The target was protein adenylyltransferase.

Target sequence: MELEEIINILKQVNNEVKQRYKAKVKGIFGSYVRGEEHAGSDIDVLVEFEKGANLLHFVGLSLFLEEKIGIKVDVVPFDTIRKEIKEQVFKEAVYL

Starting minibinder sequence: MSRRERRRRYLARSRARLARYLARYGERGPPSGRAARRAFANTIRDGALRDPEIAAVFRALWERFPDFFEQALREYVPELVQ

Predicted starting complex, target first:
Amino acid sequence: MELEEIINILKQVNNEVKQRYKAKVKGIFGSYVRGEEHAGSDIDVLVEFEKGANLLHFVGLSLFLEEKIGIKVDVVPFDTIRKEIKEQVFKEAVYL
Amino acid sequence: MSRRERRRRYLARSRARLARYLARYGERGPPSGRAARRAFANTIRDGALRDPEIAAVFRALWERFPDFFEQALREYVPELVQ
């Protein structure tokens, strides 16, 4: 599946993501964006969660996105990114 | 649909998703970071752990990843850490 197709799927589901998971998909980053992915690699998805989100929303979102994309998904809230790589992640991300 | 019925459906879907998550991601545990720790506190405050099947899954995660859950309680639910 091409990167452009993944981005289009994410754009299409973002309204449902907000309604069901109290979240907004912001973009993708990591090996899939850099073209370094391997078989079985997770796609790193940058997400903003609302203050009221609970862990059921986190778990549900990762499984929902994986179901829509067909690739393992690692949901990464933007505040979990280590300071050492934060600027690089935000600069390399492909935003929706 | 009533508020009670809507909550029941939410919990049923959540139980199914937690089971899939454990089968696939059990070694990775919950996401780390401040948003995830706040989300655990919200899980408590939303009363989701009153469902015994959801509570059992979170207990299993806690036994595997105690630092995450202890930090989340200390940070967001200090009244339970005594």

Every structure and binding verdict here came from computation, not from experiment.

The first round made the swap R20Y in helix 1 of the starting binder, where Arg20 had rested against the target's Leu63. The predicted verdict was detrimental, so the starting design remained the template, the best design so far and the basis for the next swap. The variant could not be placed reliably on the target. A rigid ring may have fitted less easily than the flexible, charged arginine.

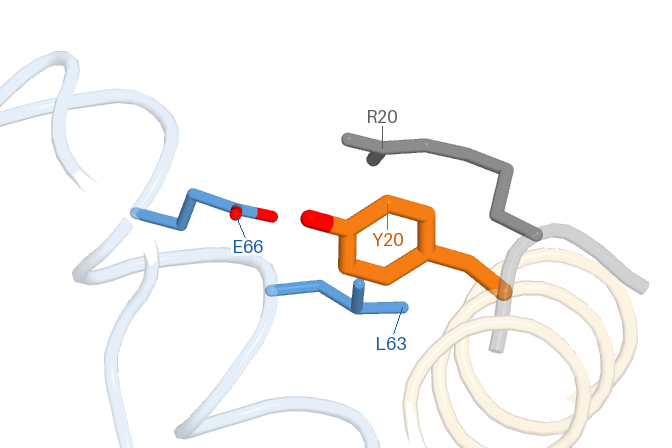
R20Y overlaid on the template's pose near target Leu63 and Glu66, with the old side chain gray, the new one orange and target residues blue. Only one of the repeated predictions is pictured each time, with dashes for its possible hydrogen bonds; only those that persist from model to model count as bonds in the text.

In helix 2, R38Y replaced an arginine that only grazed the target's Lys51. The swap appeared to leave predicted affinity far lower, and the template was kept. No dependable binding arrangement emerged, and so faint an original contact did not explain so large a loss.

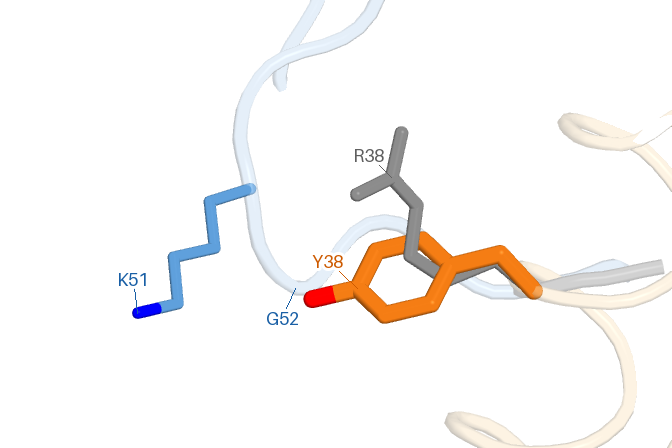
R38Y beside target Lys51 and Gly52.

R28H altered the loop after helix 1, where the binder's Arg28 formed salt bridges with the target's Asp42 and Asp74. Under this swap, computed affinity moved downward, and arginine stayed. The variant's position was uncertain, but histidine, shorter and mostly neutral, was probably a poorer partner for the two carboxylates.

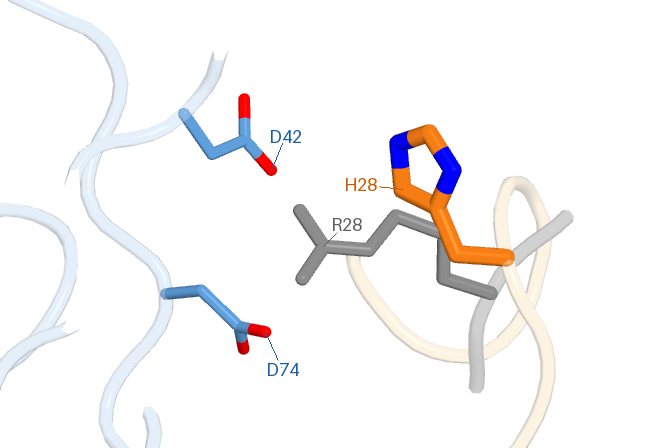
R28H overlaid on the template's pose, with target Asp42 and Asp74.

The next round considered D46Y, at a helix 2 aspartate that hydrogen-bonded to the target's Asn54. It was predicted to worsen binding greatly and was set aside. The model offered no trustworthy complex. Tyrosine presumably could not reproduce a polar contact made by a much shorter side chain.

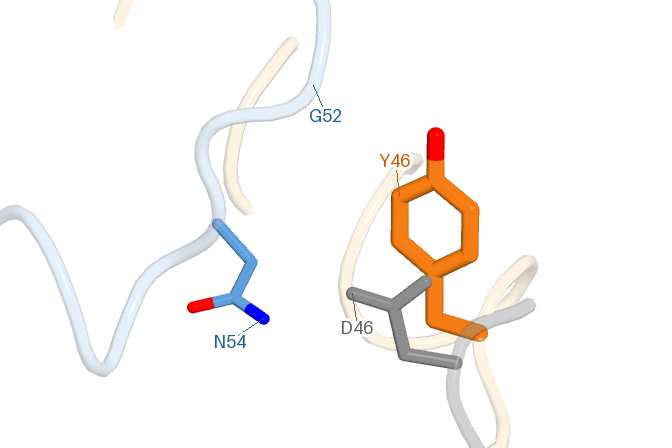
D46Y beside target Gly52 and Asn54.

Y10E replaced a helix 1 tyrosine that hydrogen-bonded to the target's Asn54 and leaned on its Leu56. The binder was expected to bind about as before, and the template did not change. Glu10 made no lasting contact, and the binder's Ala35 left target Pro77. However, binder Arg24 met target Lys72, and binder Tyr25 hydrogen-bonded to the backbone of target Val73. Either these gains offset the losses or Tyr10 had contributed little.

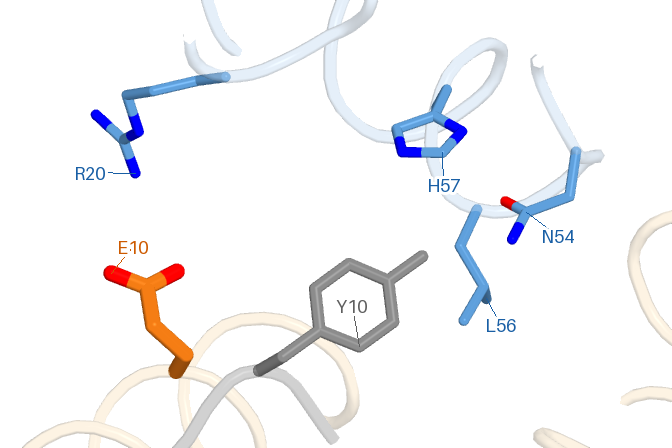
Y10E with target Arg20, Asn54, Leu56 and His57.

A39K changed a helix 2 alanine that nestled among the target's Asn54, Leu55 and Phe58 and shared a backbone-to-backbone hydrogen bond with that leucine. Against the template, its modelled binding was judged far worse, and it was dropped. No reliable placement was found. A likely difficulty was the cost of burying a charge beside leucine and phenylalanine.

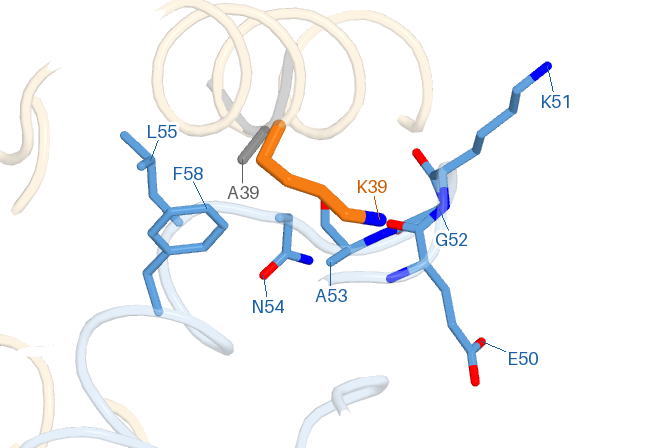
A39K overlaid on the template's pose, with target residues including Asn54, Leu55 and Phe58.

Y21L exchanged a helix 1 tyrosine that lay against the target's Val59. The computed verdict was unfavorable, so tyrosine was retained. The new contacts could not be assigned with confidence, but the result suggested that hydrophobicity alone did not replace the ring's reach or its hydroxyl.

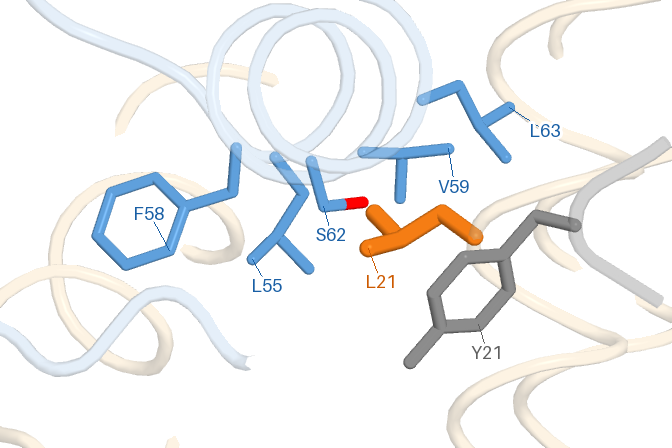
Y21L overlaid on the template's pose, with target residues including Phe58, Val59 and Ser62.

A36L enlarged a helix 2 alanine that touched the target's Phe58. The swap seemed to leave predicted affinity higher, and this variant became the template. Leu36 still touched that ring, but the binder shifted on the target. Its Arg17 gained contact with target Ser62 and a salt bridge to Glu66, while its Arg13 left the like-charged target Arg20 and met Leu63. Binder Tyr10 lost its contacts with target Asn54 and Leu56. The benefit may have come from fuller hydrophobic packing, the repositioning, or both.

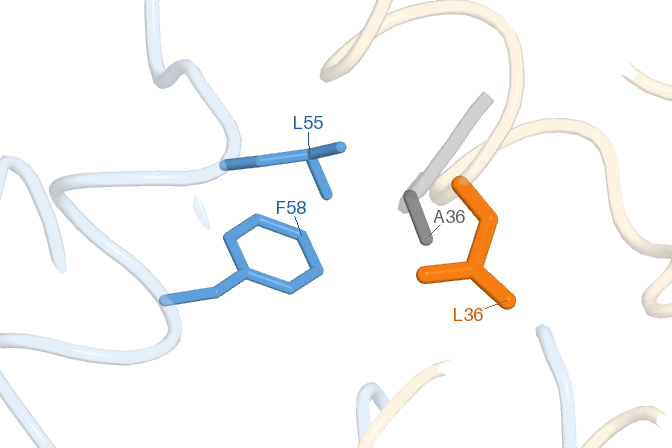
A36L beside target Leu55 and Phe58.

On this template, R13K replaced the helix 1 arginine that now touched the target's Leu63. Modelled affinity hardly moved, and the swap was not adopted. Lys13 had no persistent partner, which implied that the contact from this position was dispensable.

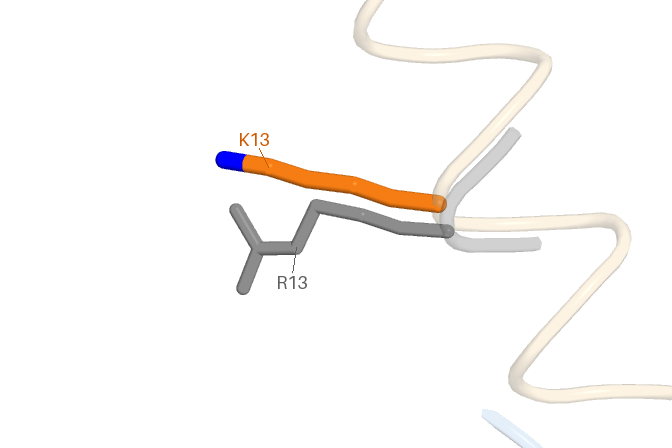
R13K, with the template overlaid on the variant's pose and no target residue near enough to draw.

D46H returned to the helix 2 aspartate and its hydrogen bond with the target's Asn54. It was predicted to weaken binding severely, and the template stood. As with tyrosine, no convincing complex was obtained. Both results pointed to a need for a compact carboxylate, which readily accepts a hydrogen bond from an asparagine amide.

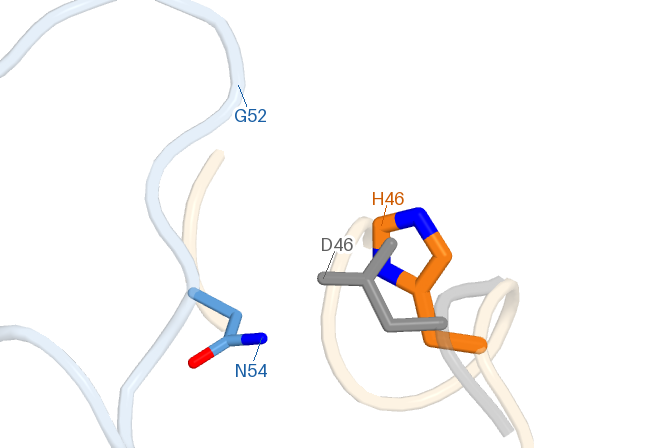
D46H beside target Gly52 and Asn54.

L18V shortened a helix 1 leucine that sat against the target's Leu55 and Val59. The binder was now expected to bind less readily, so leucine stayed. Val18 reached only target Val59. Binder Arg17 traded target Ser62 for Leu63, and binder Tyr21 and Arg24 lost packing against target Val75 and Asp74, respectively. Valine was probably too short to span the hydrophobic patch.

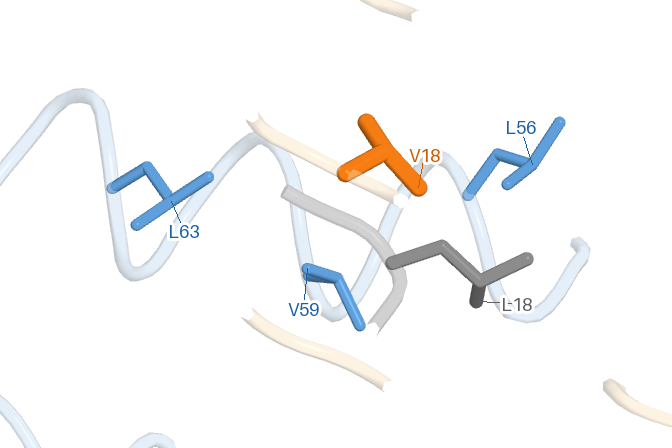
L18V, with the template overlaid on the variant's pose, near target Leu56, Val59 and Leu63.

R38F revisited the helix 2 arginine, which in this template lay against the target's Lys51. Its computed binding was judged far worse than the template's, and it was discarded. The variant had no well-defined position on the target. Both aromatic replacements had now fared badly, hinting that charge or flexibility mattered here, although the contact with lysine did not reveal why.

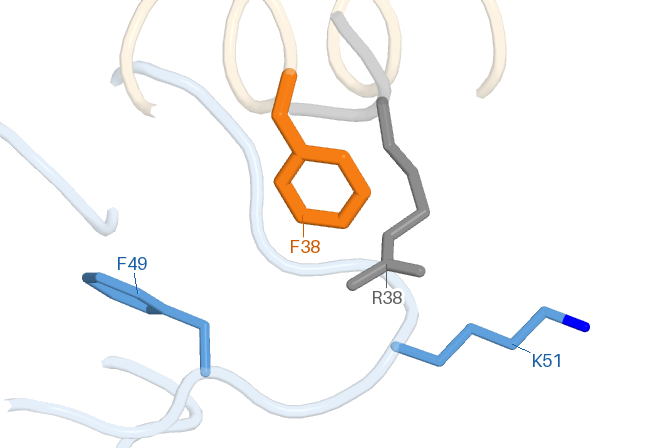
R38F beside target Phe49 and Lys51.

R13M removed the charge from the helix 1 position next to the target's Leu63. The predicted verdict was inconsequential, and the template kept arginine. Met13 preserved the contact with that leucine. Together with the lysine variant, this suggested that neither the charge nor the packing at this position counted for much.

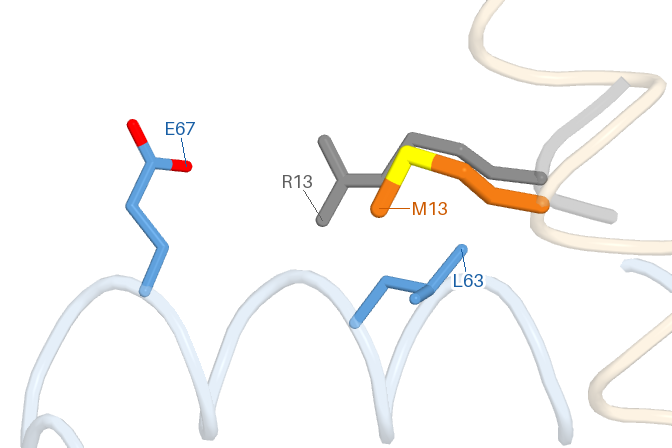
R13M beside target Leu63 and Glu67.

L18Y put a ring in place of the helix 1 leucine that contacted the target's Leu55 and Val59. This appeared to leave modelled affinity much lower, and the swap was not kept. No binding geometry could be trusted. Since the smaller valine had also lost ground, the site seemed to select for leucine's size and shape, with tyrosine perhaps too bulky or too polar.

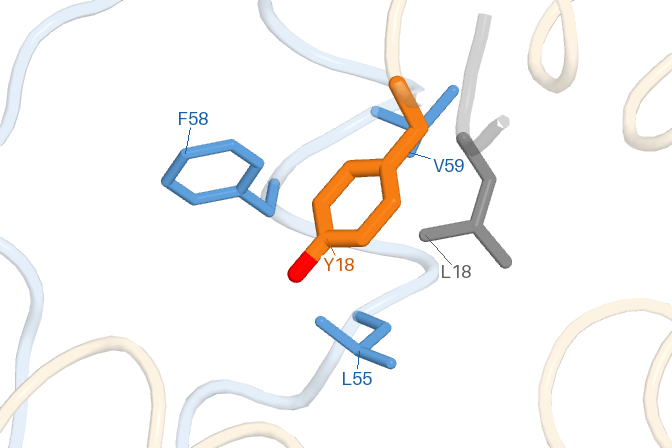
L18Y with target Leu55, Phe58 and Val59.

R24E reversed the charge of a helix 1 arginine that lay against the target's Asp74 and formed a salt bridge with it. Under this swap, predicted affinity moved downward, and the template was unchanged. Glu24 sat near target Asp42 and Asp74, while binder Tyr21 and Leu36 lost packing against target Val75 and Phe58, respectively. Repulsion in place of attraction was the likely cause.

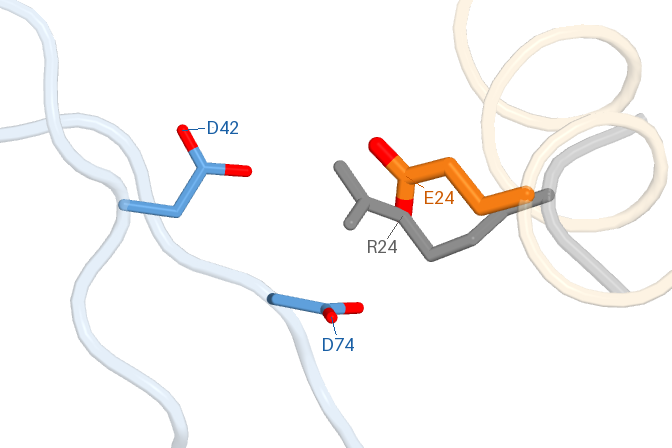
R24E beside target Asp42 and Asp74.

The next round considered A39M, at the helix 2 alanine set among the target's Asn54, Leu55 and Phe58. It was predicted to improve binding greatly, and it joined A36L in the template. Met39 kept alanine's contacts, including the backbone hydrogen bond to target Leu55, and also reached target Phe49. Binder Ser14 and Phe58 gained contacts with target Val59 and Leu56, respectively, while binder Tyr21, Arg24 and Arg38 gave up some packing. Methionine probably filled hydrophobic space beyond alanine's reach. Lysine, tried on the earlier template, is similarly long and flexible, so the contrast suggested that added length had to be nonpolar.

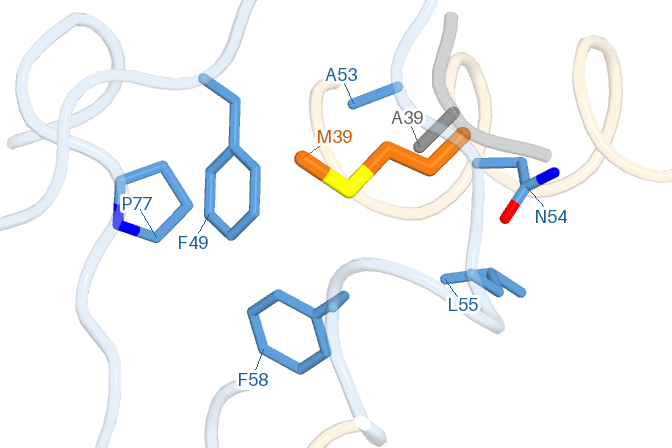
A39M with target residues including Phe49, Asn54, Leu55 and Phe58.

L36Y further enlarged the helix 2 side chain that now touched the target's Leu55 and Phe58. The binder was expected to bind far less readily, so Leu36 was retained. Tyr36 kept target Phe58 and reached Pro77 and Thr80, but lost Leu55. Binder Tyr21 also lost its hydrogen bond to the backbone of target Val75, and binder Phe58 parted from target Leu56. The ring may have overfilled a site that suited leucine, gaining its new contacts at the expense of more useful ones.

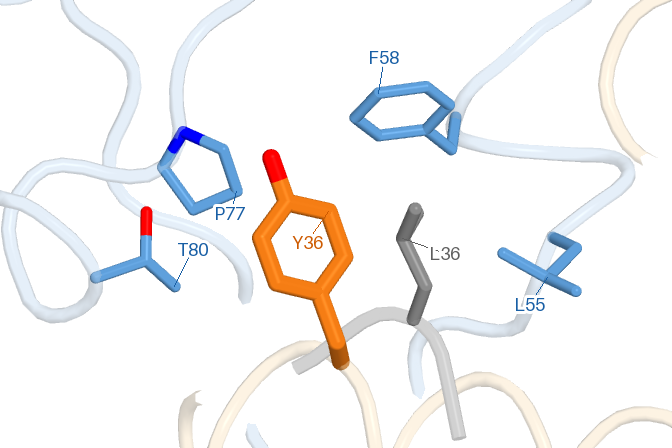
L36Y with target Leu55, Phe58, Pro77 and Thr80.

S32M replaced a serine near the start of helix 2 that only brushed the target's Thr80. Against the template, its predicted binding was judged better, and the swap was carried forward. Met32 settled against target Pro77 and Thr80. The longer nonpolar chain probably covered parts of the proline ring and threonine side chain that serine had left exposed.

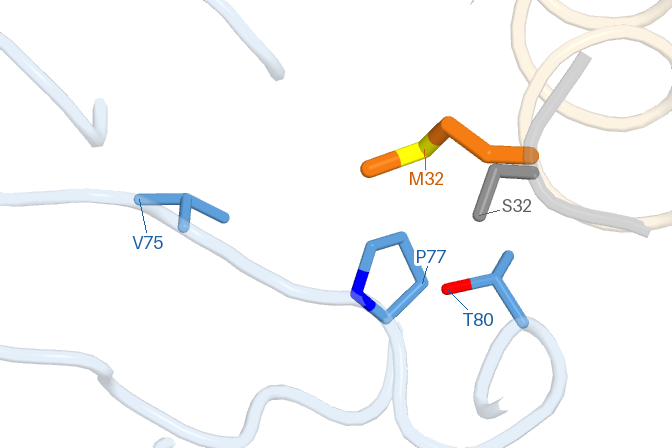
S32M with target Val75, Pro77 and Thr80.

The best design overall combined S32M, A36L and A39M, and was predicted to bind far better than the starting design.

Final sequence: MSRRERRRRYLARSRARLARYLARYGERGPPMGRALRRMFANTIRDGALRDPEIAAVFRALWERFPDFFEQALREYVPELVQ

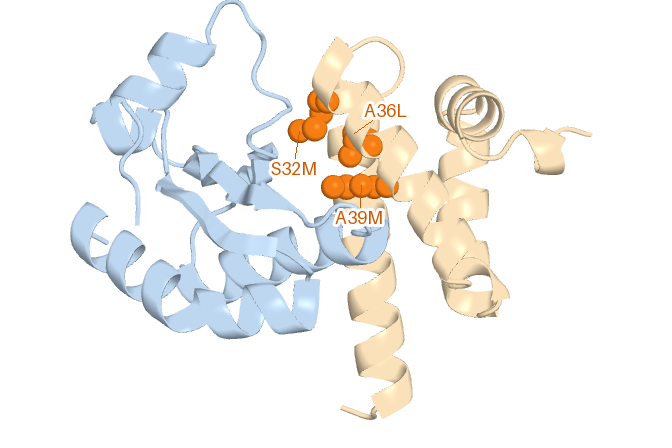
The whole final complex, with the target pale blue, the binder pale orange and the side chains that differ from the start as orange spheres.

Taken together, the predictions favored well-sized nonpolar side chains over the target's hydrophobic surface. On helix 2 of the binder, these were Met39 against target Phe49, Leu55 and Phe58, Leu36 against target Phe58, and Met32 against target Pro77 and Thr80. On helix 1, they favored Leu18 across target Leu55 and Val59. They also preferred tyrosine to leucine at binder position 21, where in the final model it touched target Phe58 and hydrogen-bonded to Asp74 and the Val75 backbone.

Around that core, the predictions favored keeping binder Asp46 opposite target Asn54, and arginine at binder positions 24 and 28 for the acidic patch of target Asp42 and Asp74, although the salt bridges of Arg28 were absent from the final model. Binder Arg38, which ended in a salt bridge with target Asp79, was also best left alone, whereas positions 10 and 13 tolerated the swaps tried. The binder changes to avoid, by these predictions, were lysine at 39, negative charge at 24, a shorter side chain at 18, and aromatic rings at 18, 20, 28, 36, 38 or 46.